# Variants of a minibinder against 5'-deoxynucleotidase

The target was 5'-deoxynucleotidase.

Target sequence: MAPDAPETNDSPKPTSGIISEKDVPSTRWTPESALAELSSPPVPDTDSPLPFFHLLERLKTTKREGWRRFGIVHGESISDHMYRMSILTMMAPSSLSSRINIPHCTKMALIHDMAEALVGDITPVDPISKEEKSRRESETMDYLCTRLLGKFGGGLTGAEIRKVWQEYEDSETLEAKYVHDIDKMELLLQMMEYERGQEGRLDIGEFTWVATKIVLPEIKDWAEQVFEERRQFWKSVGKEPSWGGDRKSVA

Starting binder sequence: MSWIDYLSTAAEGYRWLMSAKRALEAQLEQGDSPELRENLAKAEAAIEMFDSGEFTDSDFFDPR

Backbone model:
């Protein structure tokens, strides 16, 4: 069977015989294809950092899709989330802060979602696998760090950003594991704040699922404090809340 | 962070989608909007893909 290159829906269909692509638009997602849709795409391959600076604005205007998928239409941006994470990284208890480079963790928090400026916040309603998401983000970071920053400062700034992003993705260092847990912790805080703001009309307890993925005991402790606040809030409104995942709602 | 990063199985993804659908339906009872309707339609389409078996655990595998 000849290789199938079905670029229009990115899902190859197993078929026999000859596959014709003449009546099917065949595009796979690339950073260039996403940039081509912008009204003012950045100019690559200059020694100016301004094209990169302008692209970062998209982090400030792109909503976190997970909240929107639950009907929170005026929710936080990607950059709002990254900003609070960066502050949270500074708050590590001494049992942890003596073992990690906190300024490095703060930098990592500000970099880790930078590819979402083009890729967006992928959710289960999007027919995109984790492998495809990873490809899109990696190619986007390559573009940002080489095509937009490769001639700036001898390419050193772009190389550092790319390295820190990759450290987060690899999740092998204690710093990366900490920032991953801070990401989950920031989400749990935001869940509680949205629930409080709706005064019992919104139960988004499915988001408590992320706590099952927290690995550091110091951050598990913070998450349990949020859950105690959540129990007290729902009690105060006279309702029983839902809880996500395998976490017990009442230990 | 993308929500798909937290999810490790098709069953987790399905539960997420069902919860989103319930939240959207409750909010539509409070007031209609094109954005709420669009997100409900997306959730329903994704649920149908799960019901038909088009999503599997491999769609949620993260090798890192």
């Amino acid at each position: 069977m000849a290789p199938d290159a079905p670029e229009t829906n990115d899902s190859p269909k197993p078929t026999s015989g000859i596959i014709s692509e003449k009546d099917v638009p065949s595009t796979r997602w690339t950073p260039e294809s996403a940039l081509a849709e912008l009204s003012s795409p950045p100019v690559p391959d200059t020694d100016s950092p301004l094209p990169f600076f302008h692209l970062l604005e998209r982090l400030k205007t792109t909503k976190r899709e997970g909240w929107r998928r639950f009907g929170i239409v005026h929710g936080e941006s990607i950059s709002d989330h990254m900003y609070r994470m960066s502050i949270l990284t500074m708050m590590a208890p001494s049992s942890l802060s003596s073992r990690i480079n906190i300024p490095h963790c703060t930098k990592m928090a500000l970099i880790h979602d930078m590819a979402e400026a083009l890729v967006g916040d992928i959710t289960p309603v999007d027919p995109i696998s984790k492998e495809e998401k990873s490809r899109r983000e990696s190619e986007t970071m390559d573009y940002l760090c080489t095509r937009l920053l490769g001639k700036f400062g001898g390419g050193l700034t772009g190389a550092e950003i790319r390295k820190v992003w990759q450290e987060y993705e690899d999740s092998e260092t204690l710093e990366a594991k900490y920032v991953h847990d801070i990401d989950k912790m920031e989400l749990l805080l935001q869940m509680m704040e949205y629930e409080r703001g709706q005064e019992g009309r919104l139960d988004i307890g499915e988001f408590t699922w992320v706590a099952t993925k927290i690995v550091l005991p110091e951050i598990k402790d913070w998450a349990e404090q949020v859950f105690e606040e959540r129990r007290q809030f729902w009690k105060s409104v006279g309702k029983e809340p839902s809880w996500g995942g395998d976490r017990k709602s009442v230990a | 962070m993308s929500w798909i990063d937290y999810l490790s199985t098709a069953a987790e993804g399905y539960r997420w989608l069902m919860s989103a659908k319930r939240a959207l339906e409750a909010q539509l009872e409070q007031g209609d909007s094109p954005e709420l309707r669009e997100n409900l339609a997306k959730a329903e389409a994704a649920i149908e893909m799960f019901d038909s078996g088009e999503f599997t655990d491999s769609d949620f595998f993260d090798p890192r």

All structures were computed, and every statement about binding rests on a prediction of the interface, not on a measurement.

## 1. Position 50

Mutation of F to Y at position 50 was expected to enhance affinity greatly over the starting binder. In helix 2, F50 had made no stable target contact, and Y50 only grazed target P124. Elsewhere, binder R15 and S19 gained polar bonds to target E206, so the benefit may have been indirect. This variant became the reference, the design on which further mutations were made and judged.

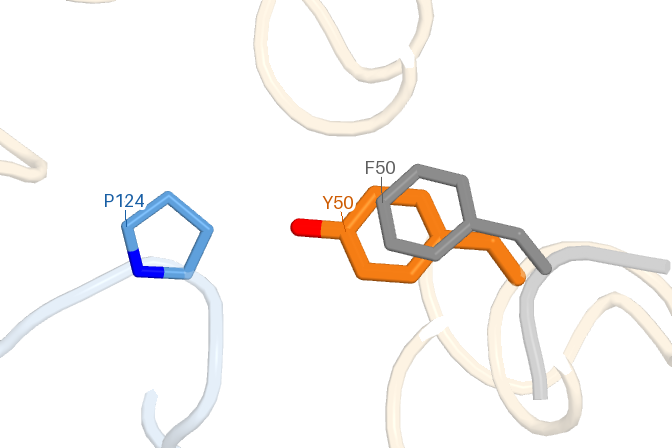
F to Y at position 50 beside target P124, with the old side chain gray, the new one orange and the target blue. Throughout, dashed lines are the polar contacts of just the one model drawn; a bond that most other predictions lack is treated as absent in the text.

## 2. Positions 3 and 7

Together, W to M at position 3 and L to Y at position 7 were expected to enhance affinity. In the binder's N-terminal loop, M3 touched less of the target than W3 but preserved the backbone hydrogen bonds to target D121 and I122. Y7 exchanged leucine's contact with target P124 for packing against W209 and a hydrogen bond to E206, as suits a hydroxyl-bearing ring. Neither mutation could be credited alone, and both entered the reference.

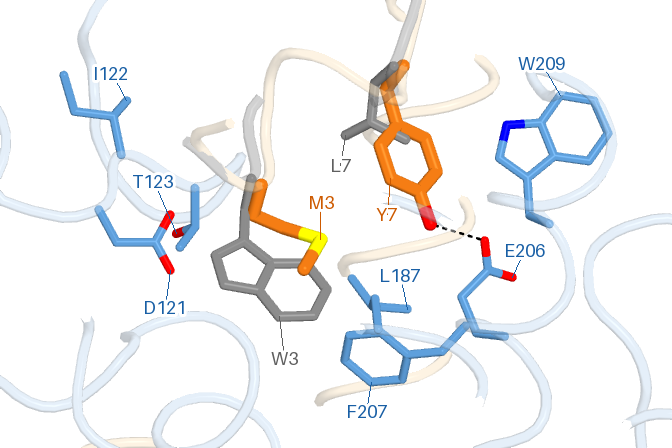
W to M at position 3 and L to Y at position 7, with target D121, I122, E206 and W209.

## 3. Position 63

Changing P to Q at position 63 left predicted affinity essentially unchanged. The proline, in the C-terminal loop, had rested against target K130 and E131, whereas glutamine only brushed E131 and S134. That packing appeared dispensable, and the reference was retained.

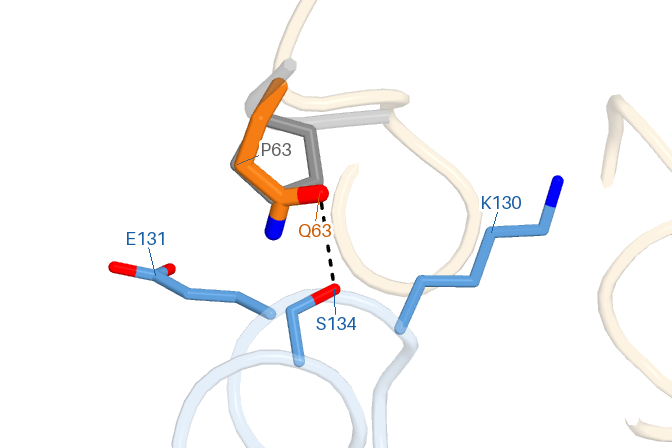
P to Q at position 63, with target K130, E131 and S134.

## 4. Positions 4 and 16

The combination of I to Y at position 4 and W to Y at position 16 was expected to reduce affinity sharply. Loop residue Y4 kept isoleucine's partners and added target P124, I128 and S129. In helix 1, Y16 lost target T123, V125 and E206 while reaching G66 and F207. The added contacts may have reflected crowding, but this variant alone could not separate the mutations. Neither was kept.

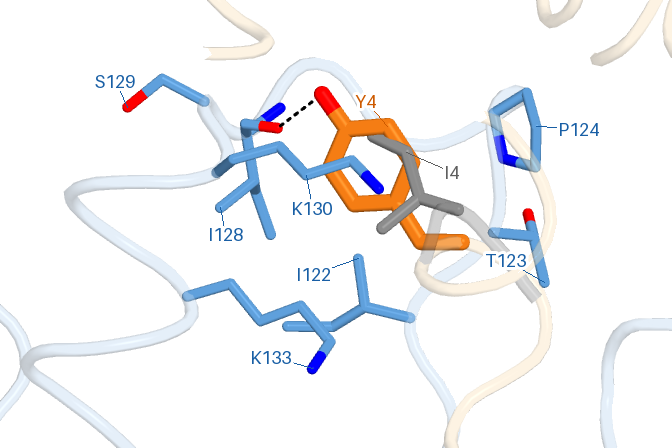
I to Y at position 4, with target I122, P124, I128, S129 and K130.

## 5. Positions 13 and 20

With G to A at position 13 and A to M at position 20, affinity was expected to fall. Both helix 1 residues gained contact: A13 settled against target P124, and M20 extended beyond target F70 to R69 and V125. This face of the helix possibly had little room for extra bulk, and the pair was discarded.

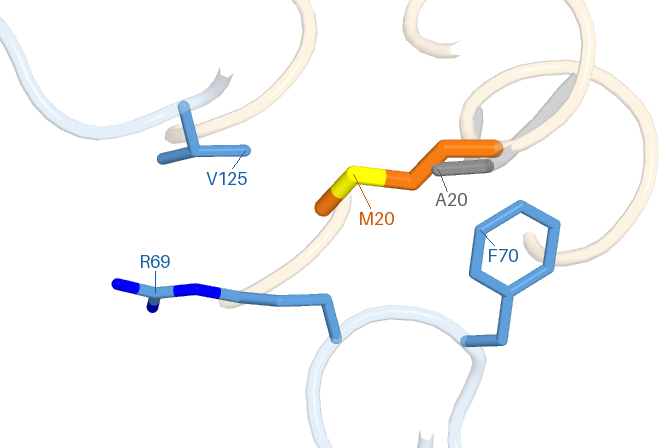
A to M at position 20, with target R69, F70 and V125.

## 6. Positions 16 and 49

Pairing W to Y at position 16 with M to I at position 49 had no appreciable effect on expected affinity. Y16 preserved aromatic packing with target R69, F70, T123 and P124 and hydrogen-bonded to the G66 backbone. In helix 2, I49 only skimmed target P127. The tolerance of Y16 here suggested that Y4 had been the main liability in variant 4. The reference stood.

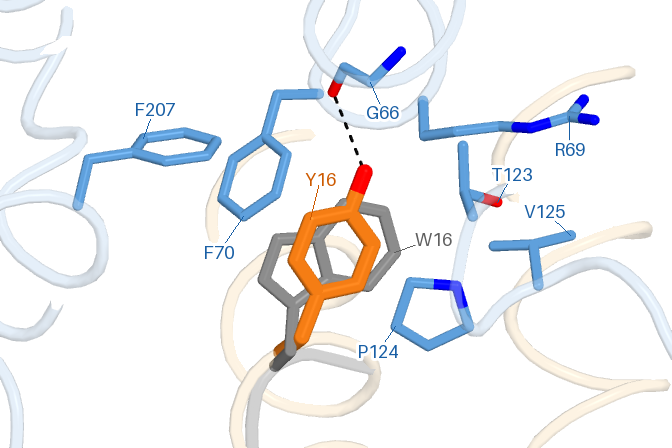
W to Y at position 16, with target G66, R69, F70, T123 and P124.

## 7. Position 46

Mutation of A to S at position 46 was expected to reduce affinity. This helix 2 alanine had lain against target V125, and serine instead hydrogen-bonded to that residue's backbone. Binder W16 also lost V125, and binder M49 lost target P127. The polar bond apparently did not compensate for the lost nonpolar packing, so A46 stayed.

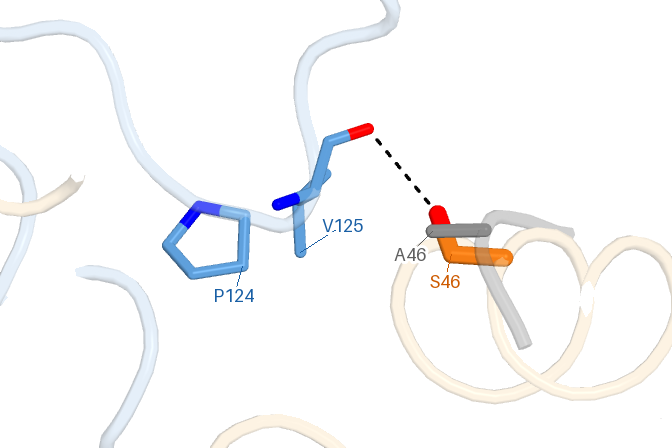
A to S at position 46, with target P124 and V125.

## 8. Positions 48 and 49

A variant carrying E to M at position 48 and M to N at position 49 was expected to match the reference in affinity. Neither residue at position 48 engaged the target steadily, and N49 gave up the contact with target P127. These helix 2 side chains seemed to contribute little, and the mutations were not adopted.

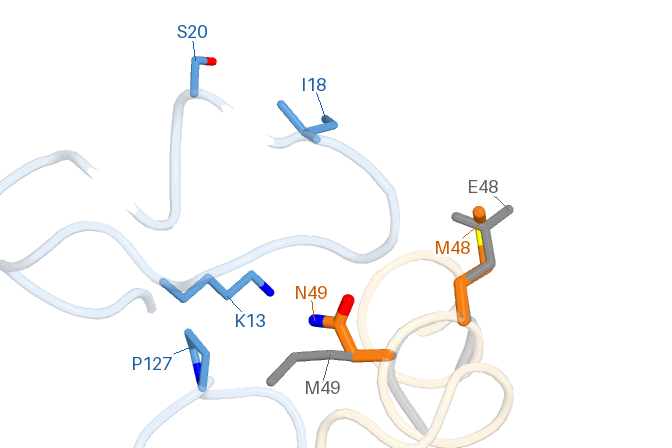
E to M at position 48 and M to N at position 49, with target K13, I18, S20 and P127.

## 9. Position 49

On its own, M to I at position 49 made little difference to predicted affinity. Isoleucine, also nonpolar, took over methionine's contact with target P127. This supported reading Y16 in variant 6 as roughly neutral too. The reference kept M49.

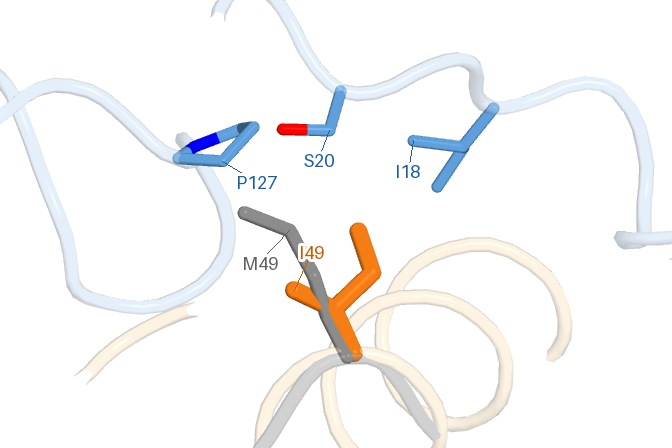
M to I at position 49, with target I18, S20 and P127.

## 10. Positions 4 and 19

After mutation of I to L at position 4 and S to N at position 19, expected affinity was about the same. L4 held the backbone hydrogen bond to target I122 and traded K133 for P124, consistent with a site suited to medium aliphatic residues. In helix 1, N19 stayed against target F70 and E206 and added a hydrogen bond to the latter. Neither mutation was carried forward.

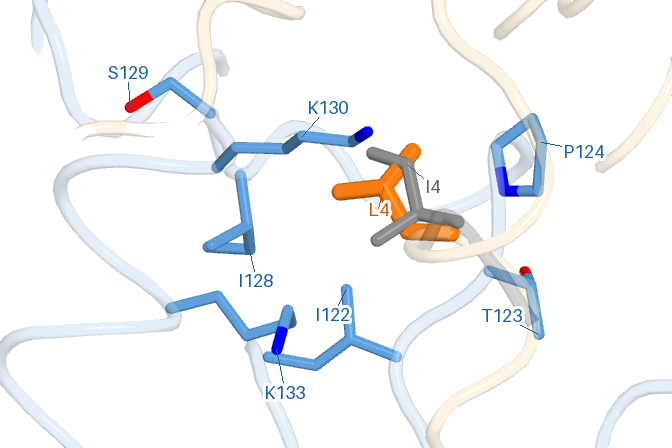
I to L at position 4, with target I122, T123, P124, K130 and K133.

## 11. Position 49

Changing M to L at position 49 was expected neither to enhance nor to reduce affinity. Leucine made only marginal contact with target P127, again implying that this packing mattered little. The reference was unchanged.

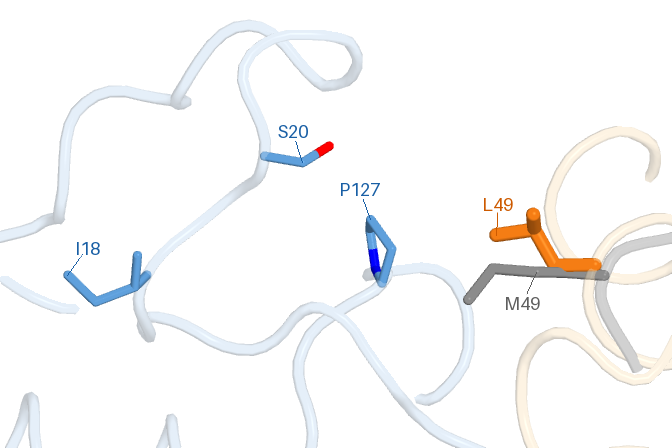
M to L at position 49, with target I18, S20 and P127.

## 12. Position 43

For A to K at position 43, a large reduction in affinity was expected. The helix 2 alanine had lightly touched target V125, whereas lysine brought a positive charge against target R69. The binder shifted, and its M1 lost contacts with target H112 and D183. Repulsion and added bulk were plausible causes, and the mutation was dropped.

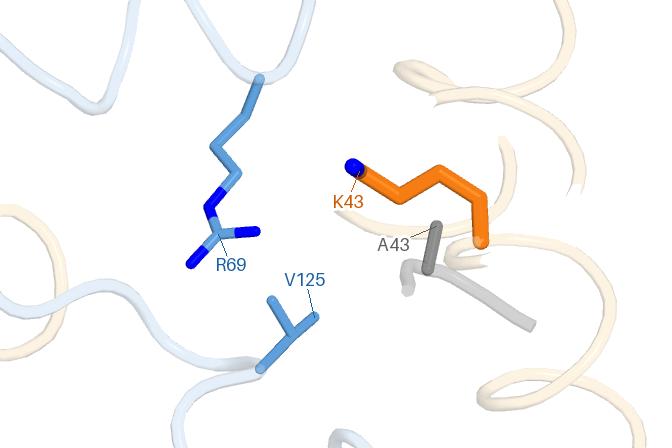
A to K at position 43, with target R69 and V125.

## 13. Position 12

Mutation of E to R at position 12 was expected to reduce affinity markedly. In helix 1, E12 had leaned on target W209, but arginine found no lasting partner. The binder moved, and its M1 lost packing with target Y168, H180 and D183. Target K213, which paired with E12 in some models, may have disfavored the reversed charge. E12 was retained.

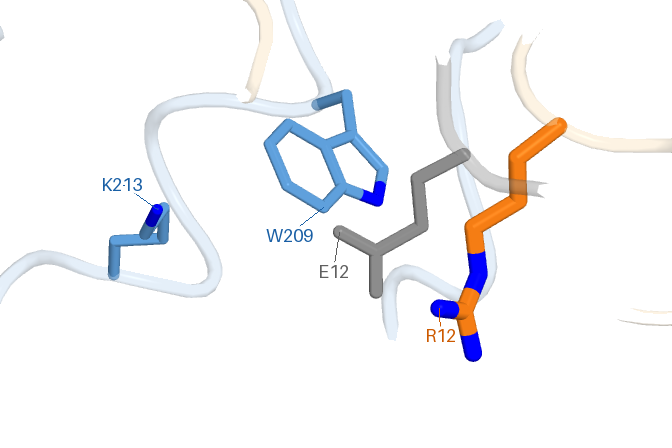
E to R at position 12, with target W209 and K213.

## 14. Positions 39 and 55

Introducing N to L at position 39 with F to V at position 55 was expected to enhance affinity. In helix 2, L39 replaced hydrogen bonds to target R68 and R69 with packing against R68, presumably along its aliphatic stem. Loop residue V55 lost phenylalanine's contacts with target P127 and I128. Binder K42 also no longer sat near target R69, perhaps easing repulsion. The contributions were not separated, and both mutations joined the reference.

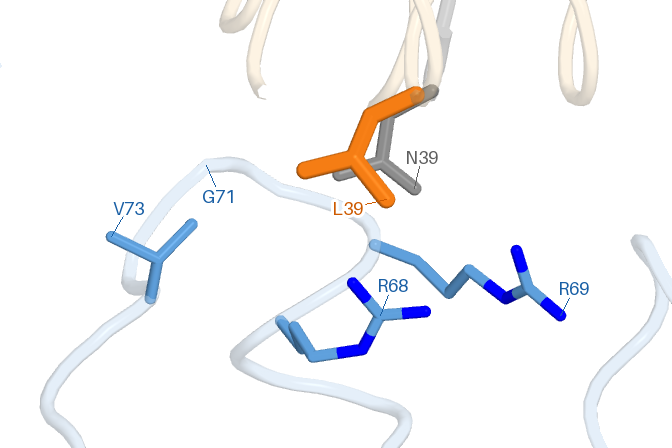
N to L at position 39, with target R68, R69, G71 and V73.

## 15. Positions 5 and 61

The mutations D to G at position 5 and F to M at position 61 were jointly expected to reduce affinity. Glycine removed the N-terminal loop's salt bridge to target K133, while position 61, in the C-terminal loop, stayed in faint contact with target K130 and E131. Loss of D5 was the likelier cause, though it was not isolated. Both were set aside.

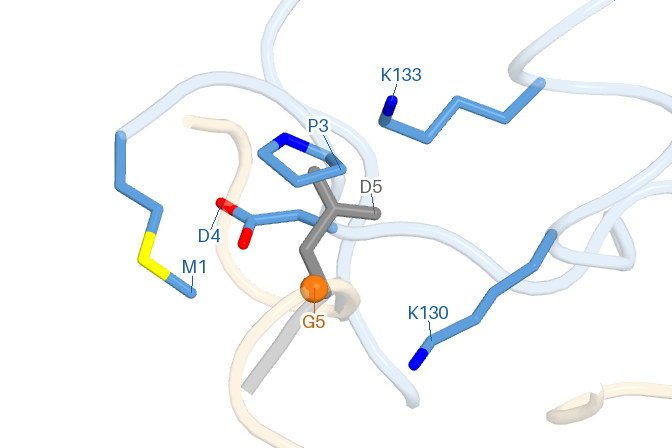
D to G at position 5, with target K130 and K133.

## 16. Position 3

With M to K at position 3, expected affinity fell steeply. M3 had nestled against target G66, T123 and F207, with backbone hydrogen bonds to D121 and I122. Lysine kept none of these, the binder was displaced, and its M1 also lost contacts. A site that had accepted tryptophan and methionine probably could not bury a charge. The reference kept M3.

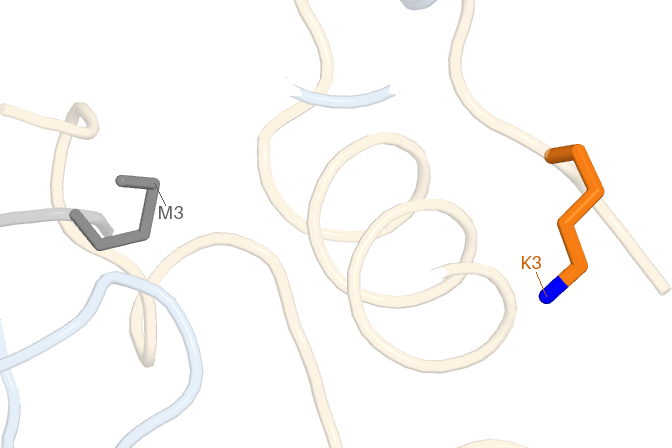
M to K at position 3, with the previous binder superimposed on the new pose.

## 17. Positions 16 and 64

Combining W to D at position 16 with R to Y at position 64 was expected to reduce affinity severely. D16 formed a salt bridge with target R69, but of tryptophan's broad packing only the contact with target P124 survived. At the C terminus, Y64 exchanged a salt bridge to target D170 for contact with E169. Loss of the ring at position 16 probably dominated, although both mutations may have contributed. Neither was kept.

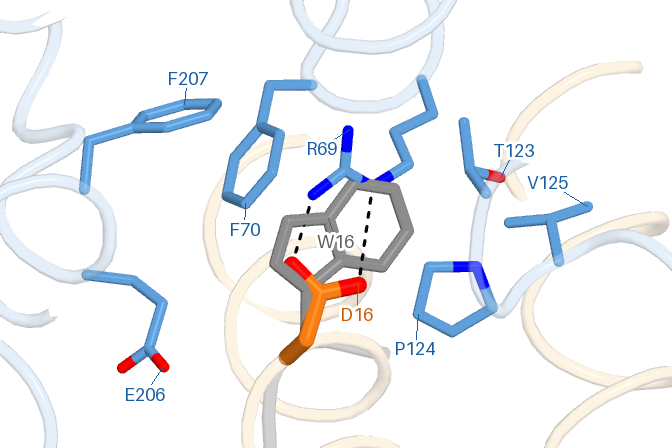
W to D at position 16, with target R69, F70, T123, P124 and V125.

## 18. Positions 8 and 23

Mutation of S to D at position 8 and A to N at position 23 left expected affinity much as it was. Loop residue D8 formed salt bridges with target K130 and K213. In helix 1, N23 remained against target F70 and hydrogen-bonded to the D203 backbone. The cost of desolvating these groups may have offset the new bonds, and the reference was retained.

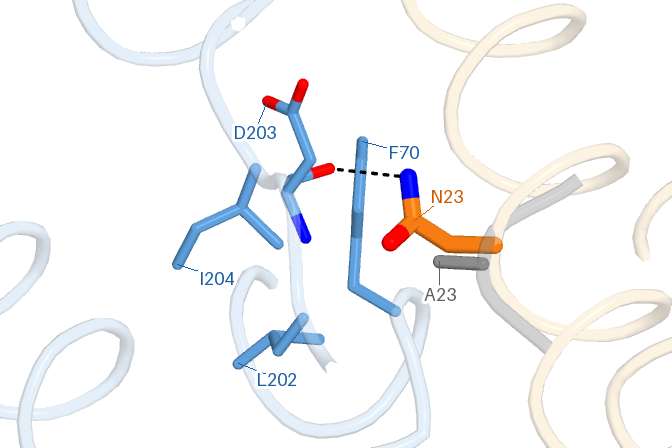
A to N at position 23, with target F70, L202, D203 and I204.

## Final design and target preferences

The best design was variant 14, which carried M3, Y7, L39, Y50 and V55. Together, these mutations were expected to enhance affinity greatly over the start.

Final binder sequence: MSMIDYYSTAAEGYRWLMSAKRALEAQLEQGDSPELRELLAKAEAAIEMYDSGEVTDSDFFDPR

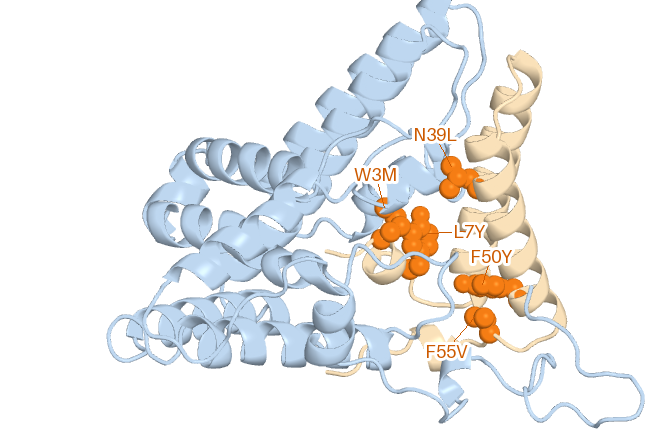
The final complex, with the target pale blue, the binder pale orange and side chains that differ from the start as orange spheres.

The predictions favored an N-terminal loop whose backbone bonded to target D121 and I122, with a nonpolar residue at binder position 3, a medium aliphatic one at 4 and probably an acid at 5, facing target K133. In helix 1, they favored an aromatic ring at 16, spanning target F70 and P124, and glutamate over arginine at 12, beside target W209. Tyrosine was strongly preferred to phenylalanine at 50 despite little direct contact. Binder Y7, against target E206 and W209, and binder L39, against target R68, were each supported only as part of a pair.

Small residues were favored at binder positions 43 and 46, where alanine faced target V125, and at 13 and 20, which were tested together. Positions 48, 49 and 63 tolerated the changes tried. The predictions argued against positive charge at 3, 12 or 43, serine at 46 and, less directly, a bulky ring at 4 or a small acid at 16. Extra contacts alone were no guarantee of higher predicted affinity.